# Fitting an antibody to a tyrosine-rich surface of a BspA family protein

Exposed aromatic rings offer a binder greasy surface to cover, but charged neighbours and backbone polar groups are costly to bury without partners. That was the problem at this site on a BspA family leucine-rich repeat surface protein from Campylobacterales, where tyrosine-rich loops lay beside a charged helix. All structures and binding outcomes here came from computation, not experiment.

Target, possibly a single domain: MIKFLKKILSKKYHPKTKEELFDLIKNEEIHLSSIDTSSIVDMSYLFYYSKRKNFSGIEKWNVSNVKNMTSMFCGCKSFNQPLNEWNVSNVKDMYGMFEDCDNFNQRLNGFNVAN

Starting antibody Fv: VH: EVQLVQSGAEVKKPGASVKVSCEASGYTFLHIIINWVRQATGQGPEWMGWMFEAYENAGYAQKFQGRVTLTGDTSISTAYMELSSLRSEDTAVYYCARPLDDQETPLFGGFALWGRGTLVTVSS VL: DIVMTQSPSILSASVGDRVTITCRASQTIKLYLAWYQQKPAEAPKLLIYKASNLSSGVPSRFSGSGSGTEFTLTISSLQPDDFGIYYCQQAKGAYFNFGQGTKVEIK

Predicted starting complex, target first:
């Protein structure tokens, strides 16, 4: 019972579409770890030239159903979160994902580097 | 059918401002990046910048930094380009344009869709 | 900040000729290059994206090649409809600078 309630309360937001996910991440008062991303298949340009400074919690996102990450972090000058635990096995396109990420310095074990 | 519909021609005096609109039909406006390109008679196109409504964010070509403002209004699916401190050299056709429409190549395939252009004439 | 330089500036050719236009980038742009055709009083029309991919509805006599800093547009057999001005465009990152153009005109 307590485990079930903790699991429900650990994720506050459950976006079903890319548009709903955009609305949530535009509000920087919403911590990224509170977002259940398991229903999202397309994350292309999700943070394209975003001015966000705090990406904490993004490493906890479930991306196992994502097929497209094209330009996802393109232009994120301050982005440097570890993504090594992401399951990207269904991603078909990562073109330009980290283009213009000046401070990105993380190992991407298990990533298929496209281009 | 997807389209970019631009506002009509404008005539302005030097020192004024102009605001050109570009209405996107057949899209979810929030998910697209609109680019602006101008072209003076007898010259090549000049890329001016892009606007991404999802973050209320824009990027500008260095030549236009400080004079151009790119904005959008999601409620009417419309992007705007405003150019201030107009000079005679700003007389040109102004286009809105976007990359390929499919989900697989949204940002890296050049501009497949163009508005018809808006002539802005700056004369004293 | 990337400068795109086309050559030649003007190319005189006859119907049936093989036409080659070159575009050089001042820095590597990998495969992020597009080619456009423009006719008088019209918006540019996308021909090639990602250096070598034909845009929808573009005739197969058009082809693109190259990577890094040097790119080529080829028209294998020039047709009357192909006279006009051709532009290359870098599409790397968030900047989309055009070349100065190549006019293809009747010899």
């Amino acid at each position: 019972m307590i485990k079930f309630l903790k699991k429900i309360l650990s994720k506050k937001y459950h976006p079903k579409t890319k548009e709903e996910l955009f609305d949530l991440i535009k509000n920087e008062e919403i911590h990224l770890s509170s977002i259940d991303t398991s229903s999202i298949v397309d994350m292309s340009y999700l943070f394209y030239y975003s001015k966000r400074k705090n990406f904490s919690g993004i490493e906890k996102w479930n991306v196992s159903n994502v097929k497209n990450m094209t330009s996802m972090f393109c232009g994120c000058k301050s982005f440097n979160q570890p993504l090594n635990e992401w399951n990207v096995s269904n991603v078909k396109d990562m073109y330009g994902m980290f283009e213009d990420c000046d401070n990105f310095n993380q190992r991407l074990n298990g990533f298929n580097v496209a281009n | 059918e997807v389209q970019l519909v631009q506002s009509g021609a404008e005539v302005k005096k030097p020192g004024a401002s102009v605001k050109v609109s570009c209405e996107a039909s057949g899209y979810t406006f929030l998910h697209i990046i609109i680019n602006w390109v101008r072209q003076a008679t007898g010259q090549g196109p000049e890329w001016m910048g892009w606007m991404f409504e999802a973050y209320e964010n824009a990027g500008y070509a260095q030549k236009f930094q400080g004079r151009v403002t790119l904005t959008g209004d999601t409620s009417i699916s419309t992007a705007y380009m405003e150019l201030s401190s107009l000079r005679s050299e700003d007389t040109a056709v102004y286009y809105c344009a976007r990359p390929l429409d499919d989900q697989e190549t949204p940002l890296f395939g050049g501009f497949a869709l163009w508005g018809r252009g808006t002539l802005v004439t700056v004369s004293s | 900040d990337i400068v795109m330089t086309q050559s030649p500036s003007i190319l005189s050719a006859s119907v049936g000729d093989r036409v080659t236009i070159t575009c050089r980038a001042s820095q590597t742009i990998k495969l992020y290059l597009a080619w456009y055709q423009q006719k008088p009083a019209e918006a540019p029309k996308l021909l090639i994206y990602k250096a070598s991919n034909l845009s929808s509805g573009v005739p197969s006599r058009f082809s693109g090649s190259g990577s890094g800093t040097e790119f080529t547009l080829t028209i294998s057999s020039l047709q009357p409809d192909d006279f006009g001005i051709y532009y290359c465009q870098q599409a790397k990152g968030a900047y989309f600078n055009f070349g100065q153009g190549t006019k293809v005109e009747i010899k």

Antibody residues carry VH or VL, and all others belong to the target. Numbering runs sequentially along each chain. Each design was made from and compared with the parent, meaning the best design so far.

## The aromatic patch and the CDR3 loops

The first design, VH F52→V, replaced a CDR-H2 ring that rested against F22, Y45 and Y48. Its predicted affinity stayed about level with the parent's, and the parent was kept. Valine reached only Y45, but the pose shifted and VH Y55 found new contacts with K18, S44 and Y45, perhaps compensating.

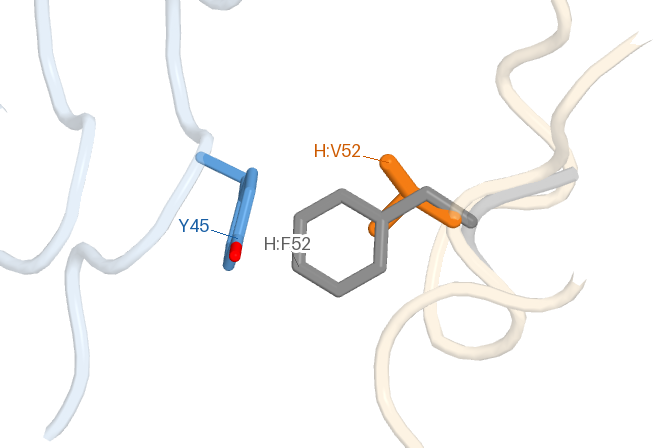
VH F52→V near Y45, with the old binder overlaid on the new pose; close-ups show old side chains gray, new ones orange and target residues blue. These views use one predicted model apiece and draw its polar contacts as dashes; a bond that most other predictions lack is treated as absent in the text.

VH Q103→N and VH P106→S changed CDR-H3, where the glutamine's backbone hydrogen-bonded to N68 and the proline lay against Y45. Predicted binding was impaired, and both were dropped. The variant could not be placed reliably on the target, so contacts offered no explanation.

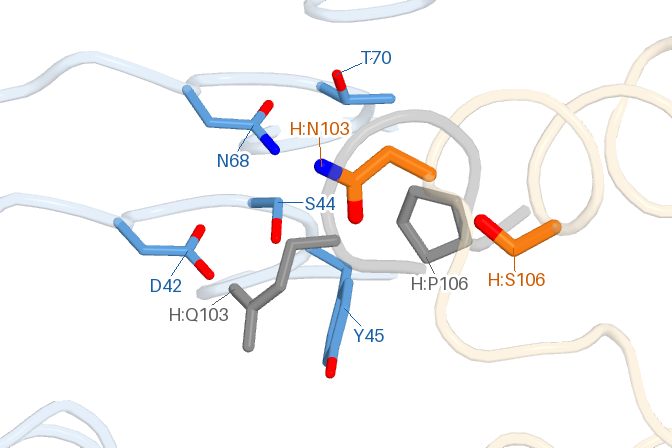
VH Q103→N and VH P106→S, overlaid on the parent's pose near S44, Y45 and N68.

VH F108→M replaced a ring touching T70 and Y95, while VL G93→P replaced a CDR-L3 glycine that grazed Y48, Y49 and E99. This variant was predicted to be the stronger binder and became the parent. Methionine met Y48, proline met E99, and the VL A94 backbone gained a hydrogen bond to Y48. Methionine's flexibility or proline's stiffening of the loop may have helped, but their effects were not separated.

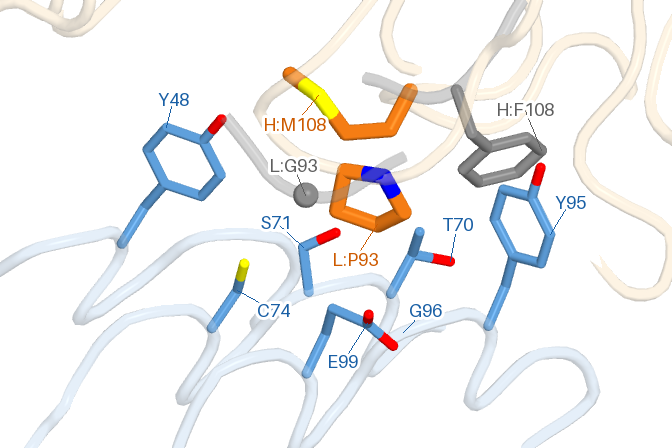
VH F108→M and VL G93→P among Y48, T70, Y95 and E99.

VL K92→G removed a lysine that formed a salt bridge with E99. Predicted affinity rose, and the mutation was carried forward. Glycine only brushed Y95, but the pose shifted: VH W50 hydrogen-bonded to Y48, and VH E56 and VH N57 engaged K51, although the VL A94 hydrogen bond was lost. An exposed salt bridge is often worth little, and this one may have held the antibody in a poorer fit.

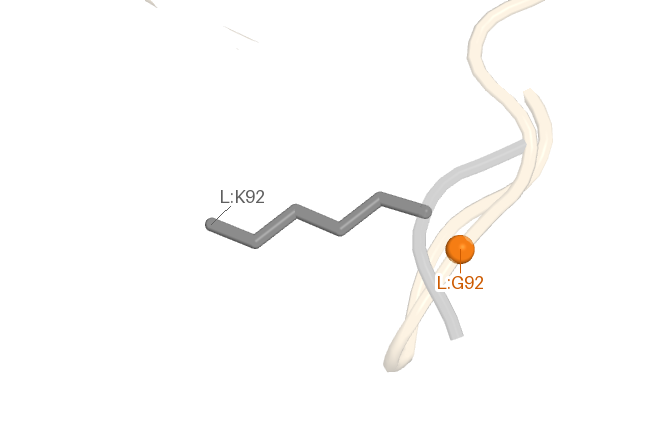
VL K92→G, with the old binder overlaid on the new pose and no target residue close enough to draw.

## The helix and the loop beside it

The next design combined VH H31→Y, VH D102→G, VL A91→Y and VL A94→T. The CDR-H1 histidine touched E19 and F22 and hydrogen-bonded to D23, and VL A94 skimmed Y48 and Y49; the other two had no stable contact. Modelled affinity improved, making this the parent. VH Y31 kept the histidine's partners, VL T94 settled against Y49, VL Y91 grazed Y95, and VH G102 stayed clear. The VL G92 backbone also hydrogen-bonded to Y95. A snugger CDR-L3 was a plausible cause, though no mutation could be credited alone.

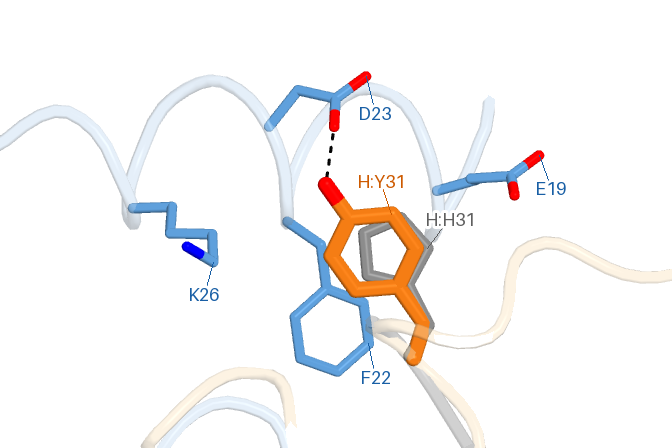
VH H31→Y beside E19, F22, D23 and K26.

VH Y31→V and VL Y91→Q replaced the ring that spanned E19, F22 and D23 and the one grazing Y95. Predicted affinity sank below the parent's, and the pair was discarded. Valine retained E19 and F22 and made a backbone hydrogen bond to Y45, but could not bond to D23; glutamine lost Y95. Either loss may have mattered.

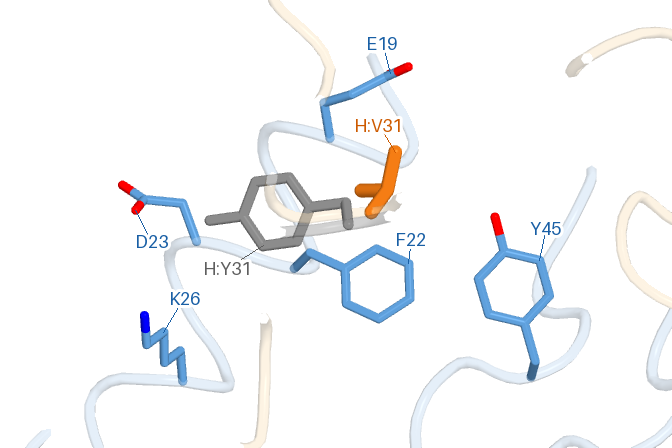
VH Y31→V near E19, F22, D23 and Y45.

VH Y31→W came with VH Y55→G, in CDR-H2. The first tyrosine lay on the helix, while the second hydrogen-bonded to the L46 backbone and nestled against L46, F47, Y48 and S50. Predicted binding was severely impaired, so the parent stood. Tryptophan kept F22 and the D23 bond, but glycine made no stable contact. New salt bridges from VH E53 and VH E56 to K26 apparently could not make up for the missing ring.

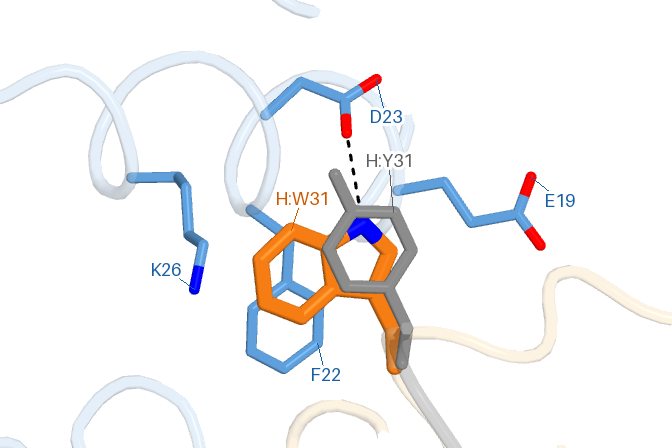
VH Y31→W near E19, F22, D23 and K26.

VH Y55→T changed that same tyrosine, against the L46–S50 stretch, on its own. The variant was predicted to be the weaker binder and was set aside. Threonine hydrogen-bonded to the Y48 backbone and touched Y49 and S50, but lost L46 and F47. A hydroxyl alone seemed insufficient without the ring's reach and surface.

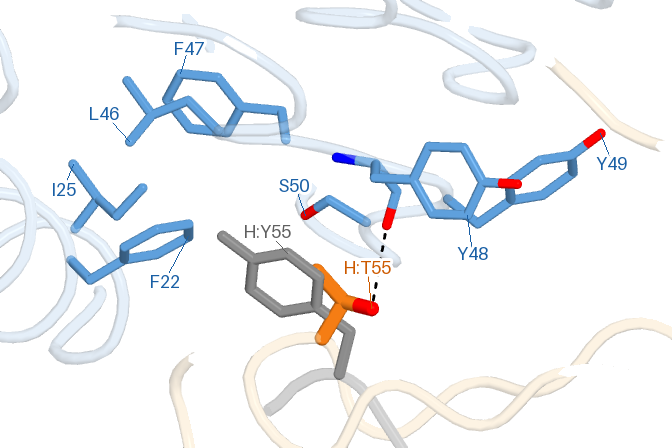
VH Y55→T among L46, F47, Y48, Y49 and S50.

## CDR-H3 and the surrounding loops

VH E104→N neutralized a CDR-H3 residue with no lasting target contact. Computed affinity stayed about where it was, and the parent remained. Asparagine made no contact either, suggesting that this acid contributed little.

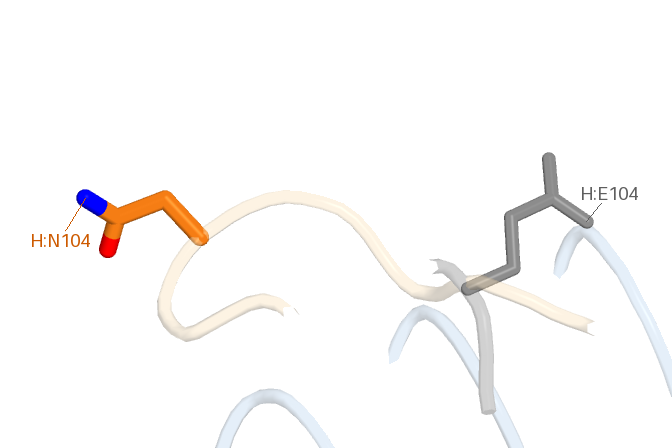
VH E104→N, with the old binder overlaid on the new pose and no target residue within drawing range.

Another design joined VH Y31→L, VH E56→Y, VH N57→I and VH E104→K. VH Y31 bonded to D23, the VH E56 backbone to K51, and VH N57 to the Y49 backbone, while VH E104 was free. Predicted affinity was greatly reduced, and none was kept. Leucine still touched the helix and isoleucine Y49, but those hydrogen bonds vanished, and neither VH Y56 nor VH K104 engaged the target. Leaving polar groups unpartnered was a likely cost.

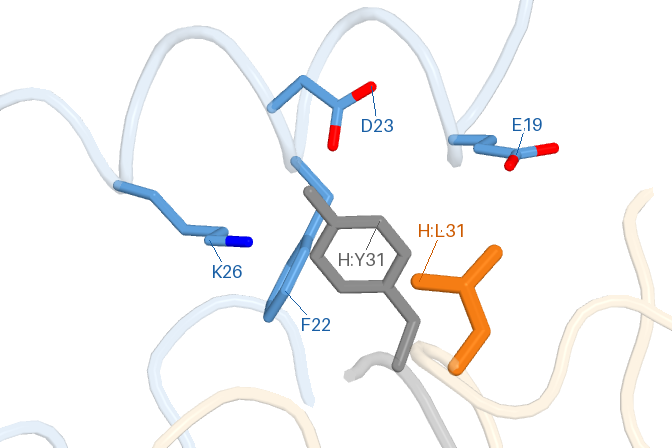
VH Y31→L facing E19, F22 and D23.

VH P106→L replaced a proline grazing S44 and Y45. Alongside it, VL P93→L replaced one that fitted against C74, Y95, G96 and E99 and bonded to Y48 through its backbone. Predicted affinity fell far below the parent's, and both prolines stayed. VH L106 made no stable contact. VL L93 kept the Y48 bond but lost C74 and G96, and the bond from VL G92 to Y95 disappeared. The prolines may have been holding their loops in shape.

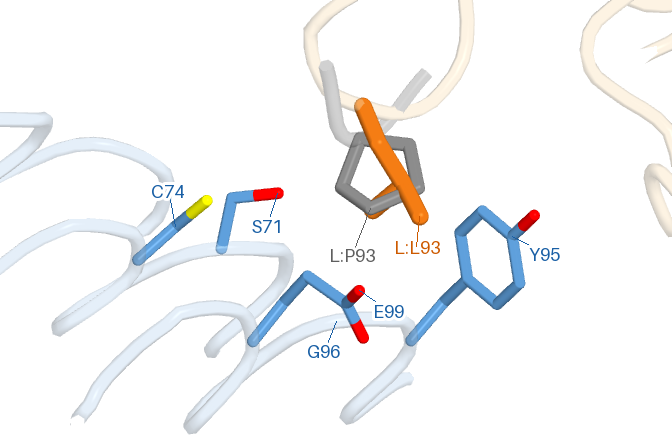
VL P93→L near C74, Y95, G96 and E99.

VH T105→L altered another CDR-H3 residue that stood off the target. Predicted binding was essentially unchanged, and the mutation was not adopted. Leucine also found no partner, so its extra hydrophobic surface presumably went unused.

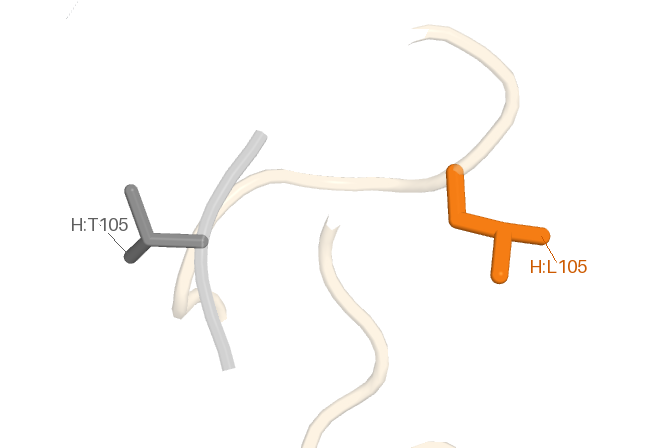
VH T105→L, with the old binder overlaid on the new pose and no target residue near enough to show.

## CDR-H2 and the CDR1 loops

VH A54→L and VH N57→S replaced an alanine that just reached K26 and an asparagine that bonded to the Y49 backbone and touched Y49 and K51. The variant was predicted to bind more strongly and became the parent. Leucine lay against F22 and K26, while serine gave up K51 but preserved the hydrogen bond. Covering more of the helix probably helped, although neither mutation was tested alone.

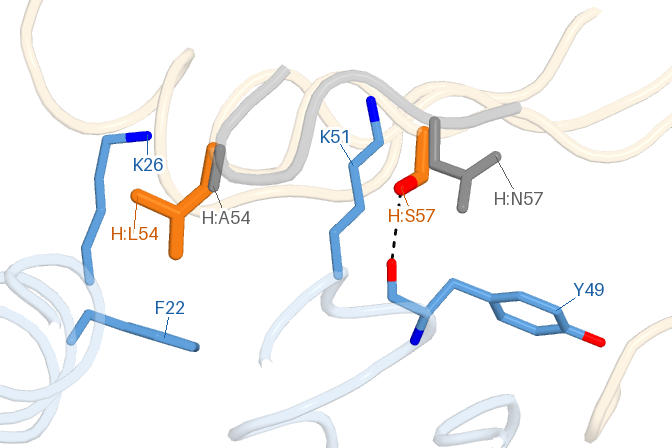
VH A54→L and VH N57→S with F22, K26, Y49 and K51.

VH Y27→F removed the hydroxyl from a CDR-H1 residue that skimmed E19. Modelled affinity held roughly steady, and the parent was retained. Phenylalanine lost that marginal contact, which had apparently been worth little.

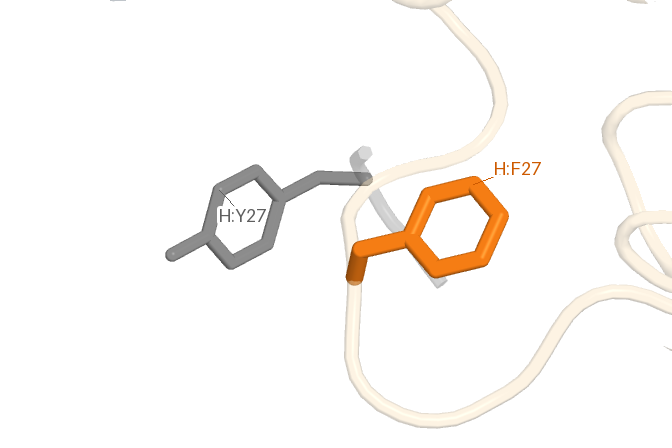
VH Y27→F, with the old binder overlaid on the new pose and no target residue close enough to appear.

VH Y31→K, VH W50→M, VH E56→Q and VL K30→Y came together. The old residues contacted, respectively, the helix, Y48 and Y49, K51, and Y95. Predicted affinity was sharply reduced, and the design was dropped. VH K31 formed salt bridges with E19 and D23 but left F22. The other three kept their partners, while VL Y32 lost a contact with D93 and VL T94 lost Y49. Charge pairing may have been a poor exchange for aromatic coverage, but the cause was not isolated.

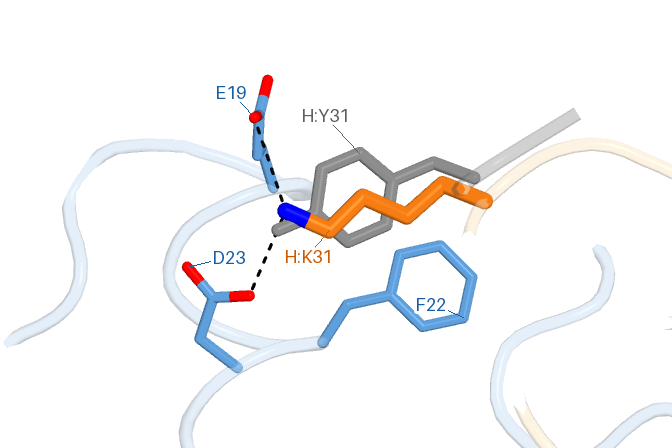
VH Y31→K beside E19, F22 and D23.

VH F52→M and VH Y55→N replaced the rings against F22 and Y48 and along L46–S50, while VL I29→F and VL Y91→M replaced residues grazing Y95. Predicted affinity dropped far below the parent's, which was kept. VH M52 touched F22 and Y45, VL M91 still brushed Y95, and VL F29 lost contact. VH N55 lost the L46 bond and only skimmed the loop. Given the earlier threonine result, it was the likeliest contributor.

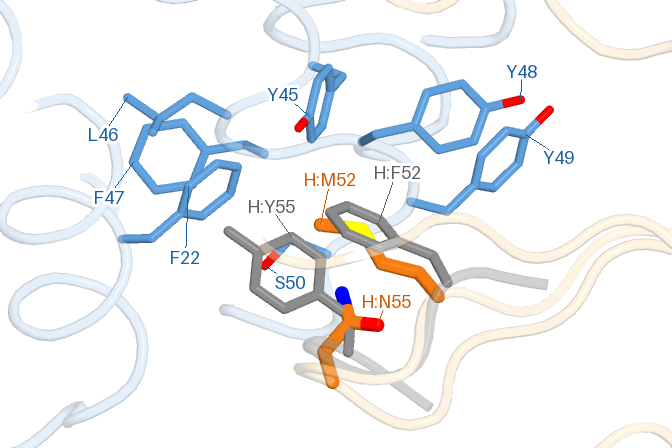
VH F52→M and VH Y55→N near F22, Y45, L46, F47 and Y48.

## What this target wants

The best design overall carried VH H31→Y, A54→L, N57→S, D102→G and F108→M, with VL A91→Y, K92→G, G93→P and A94→T. It was predicted to bind far better than the start, through a confidently modelled interface.

Final design: VH: EVQLVQSGAEVKKPGASVKVSCEASGYTFLYIIINWVRQATGQGPEWMGWMFELYESAGYAQKFQGRVTLTGDTSISTAYMELSSLRSEDTAVYYCARPLDGQETPLMGGFALWGRGTLVTVSS VL: DIVMTQSPSILSASVGDRVTITCRASQTIKLYLAWYQQKPAEAPKLLIYKASNLSSGVPSRFSGSGSGTEFTLTISSLQPDDFGIYYCQQYGPTYFNFGQGTKVEIK

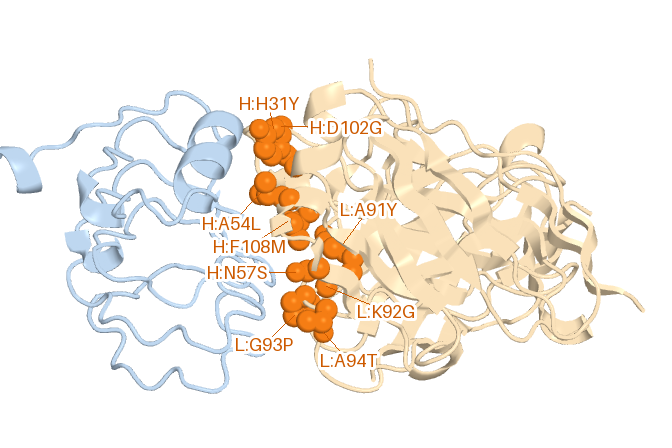
The final complex, with the target pale blue, the binder pale orange and side chains that differ from the start as orange spheres.

The predictions favored covering the target's rings while satisfying nearby polar groups. The clearest preference was tyrosine at VH 55, lying along L46–S50 and bonding to the backbone. Evidence from combined mutations pointed to a hydrogen-bonding ring at VH 31 for F22 and D23, leucine at VH 54 for F22 and K26, and a small polar residue at VH 57 for the Y49 backbone. VH I33, VH W50, VH F52 and VH M108 covered the central aromatic patch, though VH 52 tolerated valine in the starting design.

In VL, the predictions favored glycine, proline and threonine at 92–94, fitting closely against Y48, Y49 and Y95, while VL Y32 and VL K50 paired with D93.

They argued against shrinking VH Y55, stripping hydrogen bonds from CDR-H2, replacing the VH P106 and VL P93 prolines together, or pursuing salt bridges at the expense of fit. Single changes at the peripheral positions VH 27, 104 and 105 brought no predicted gain.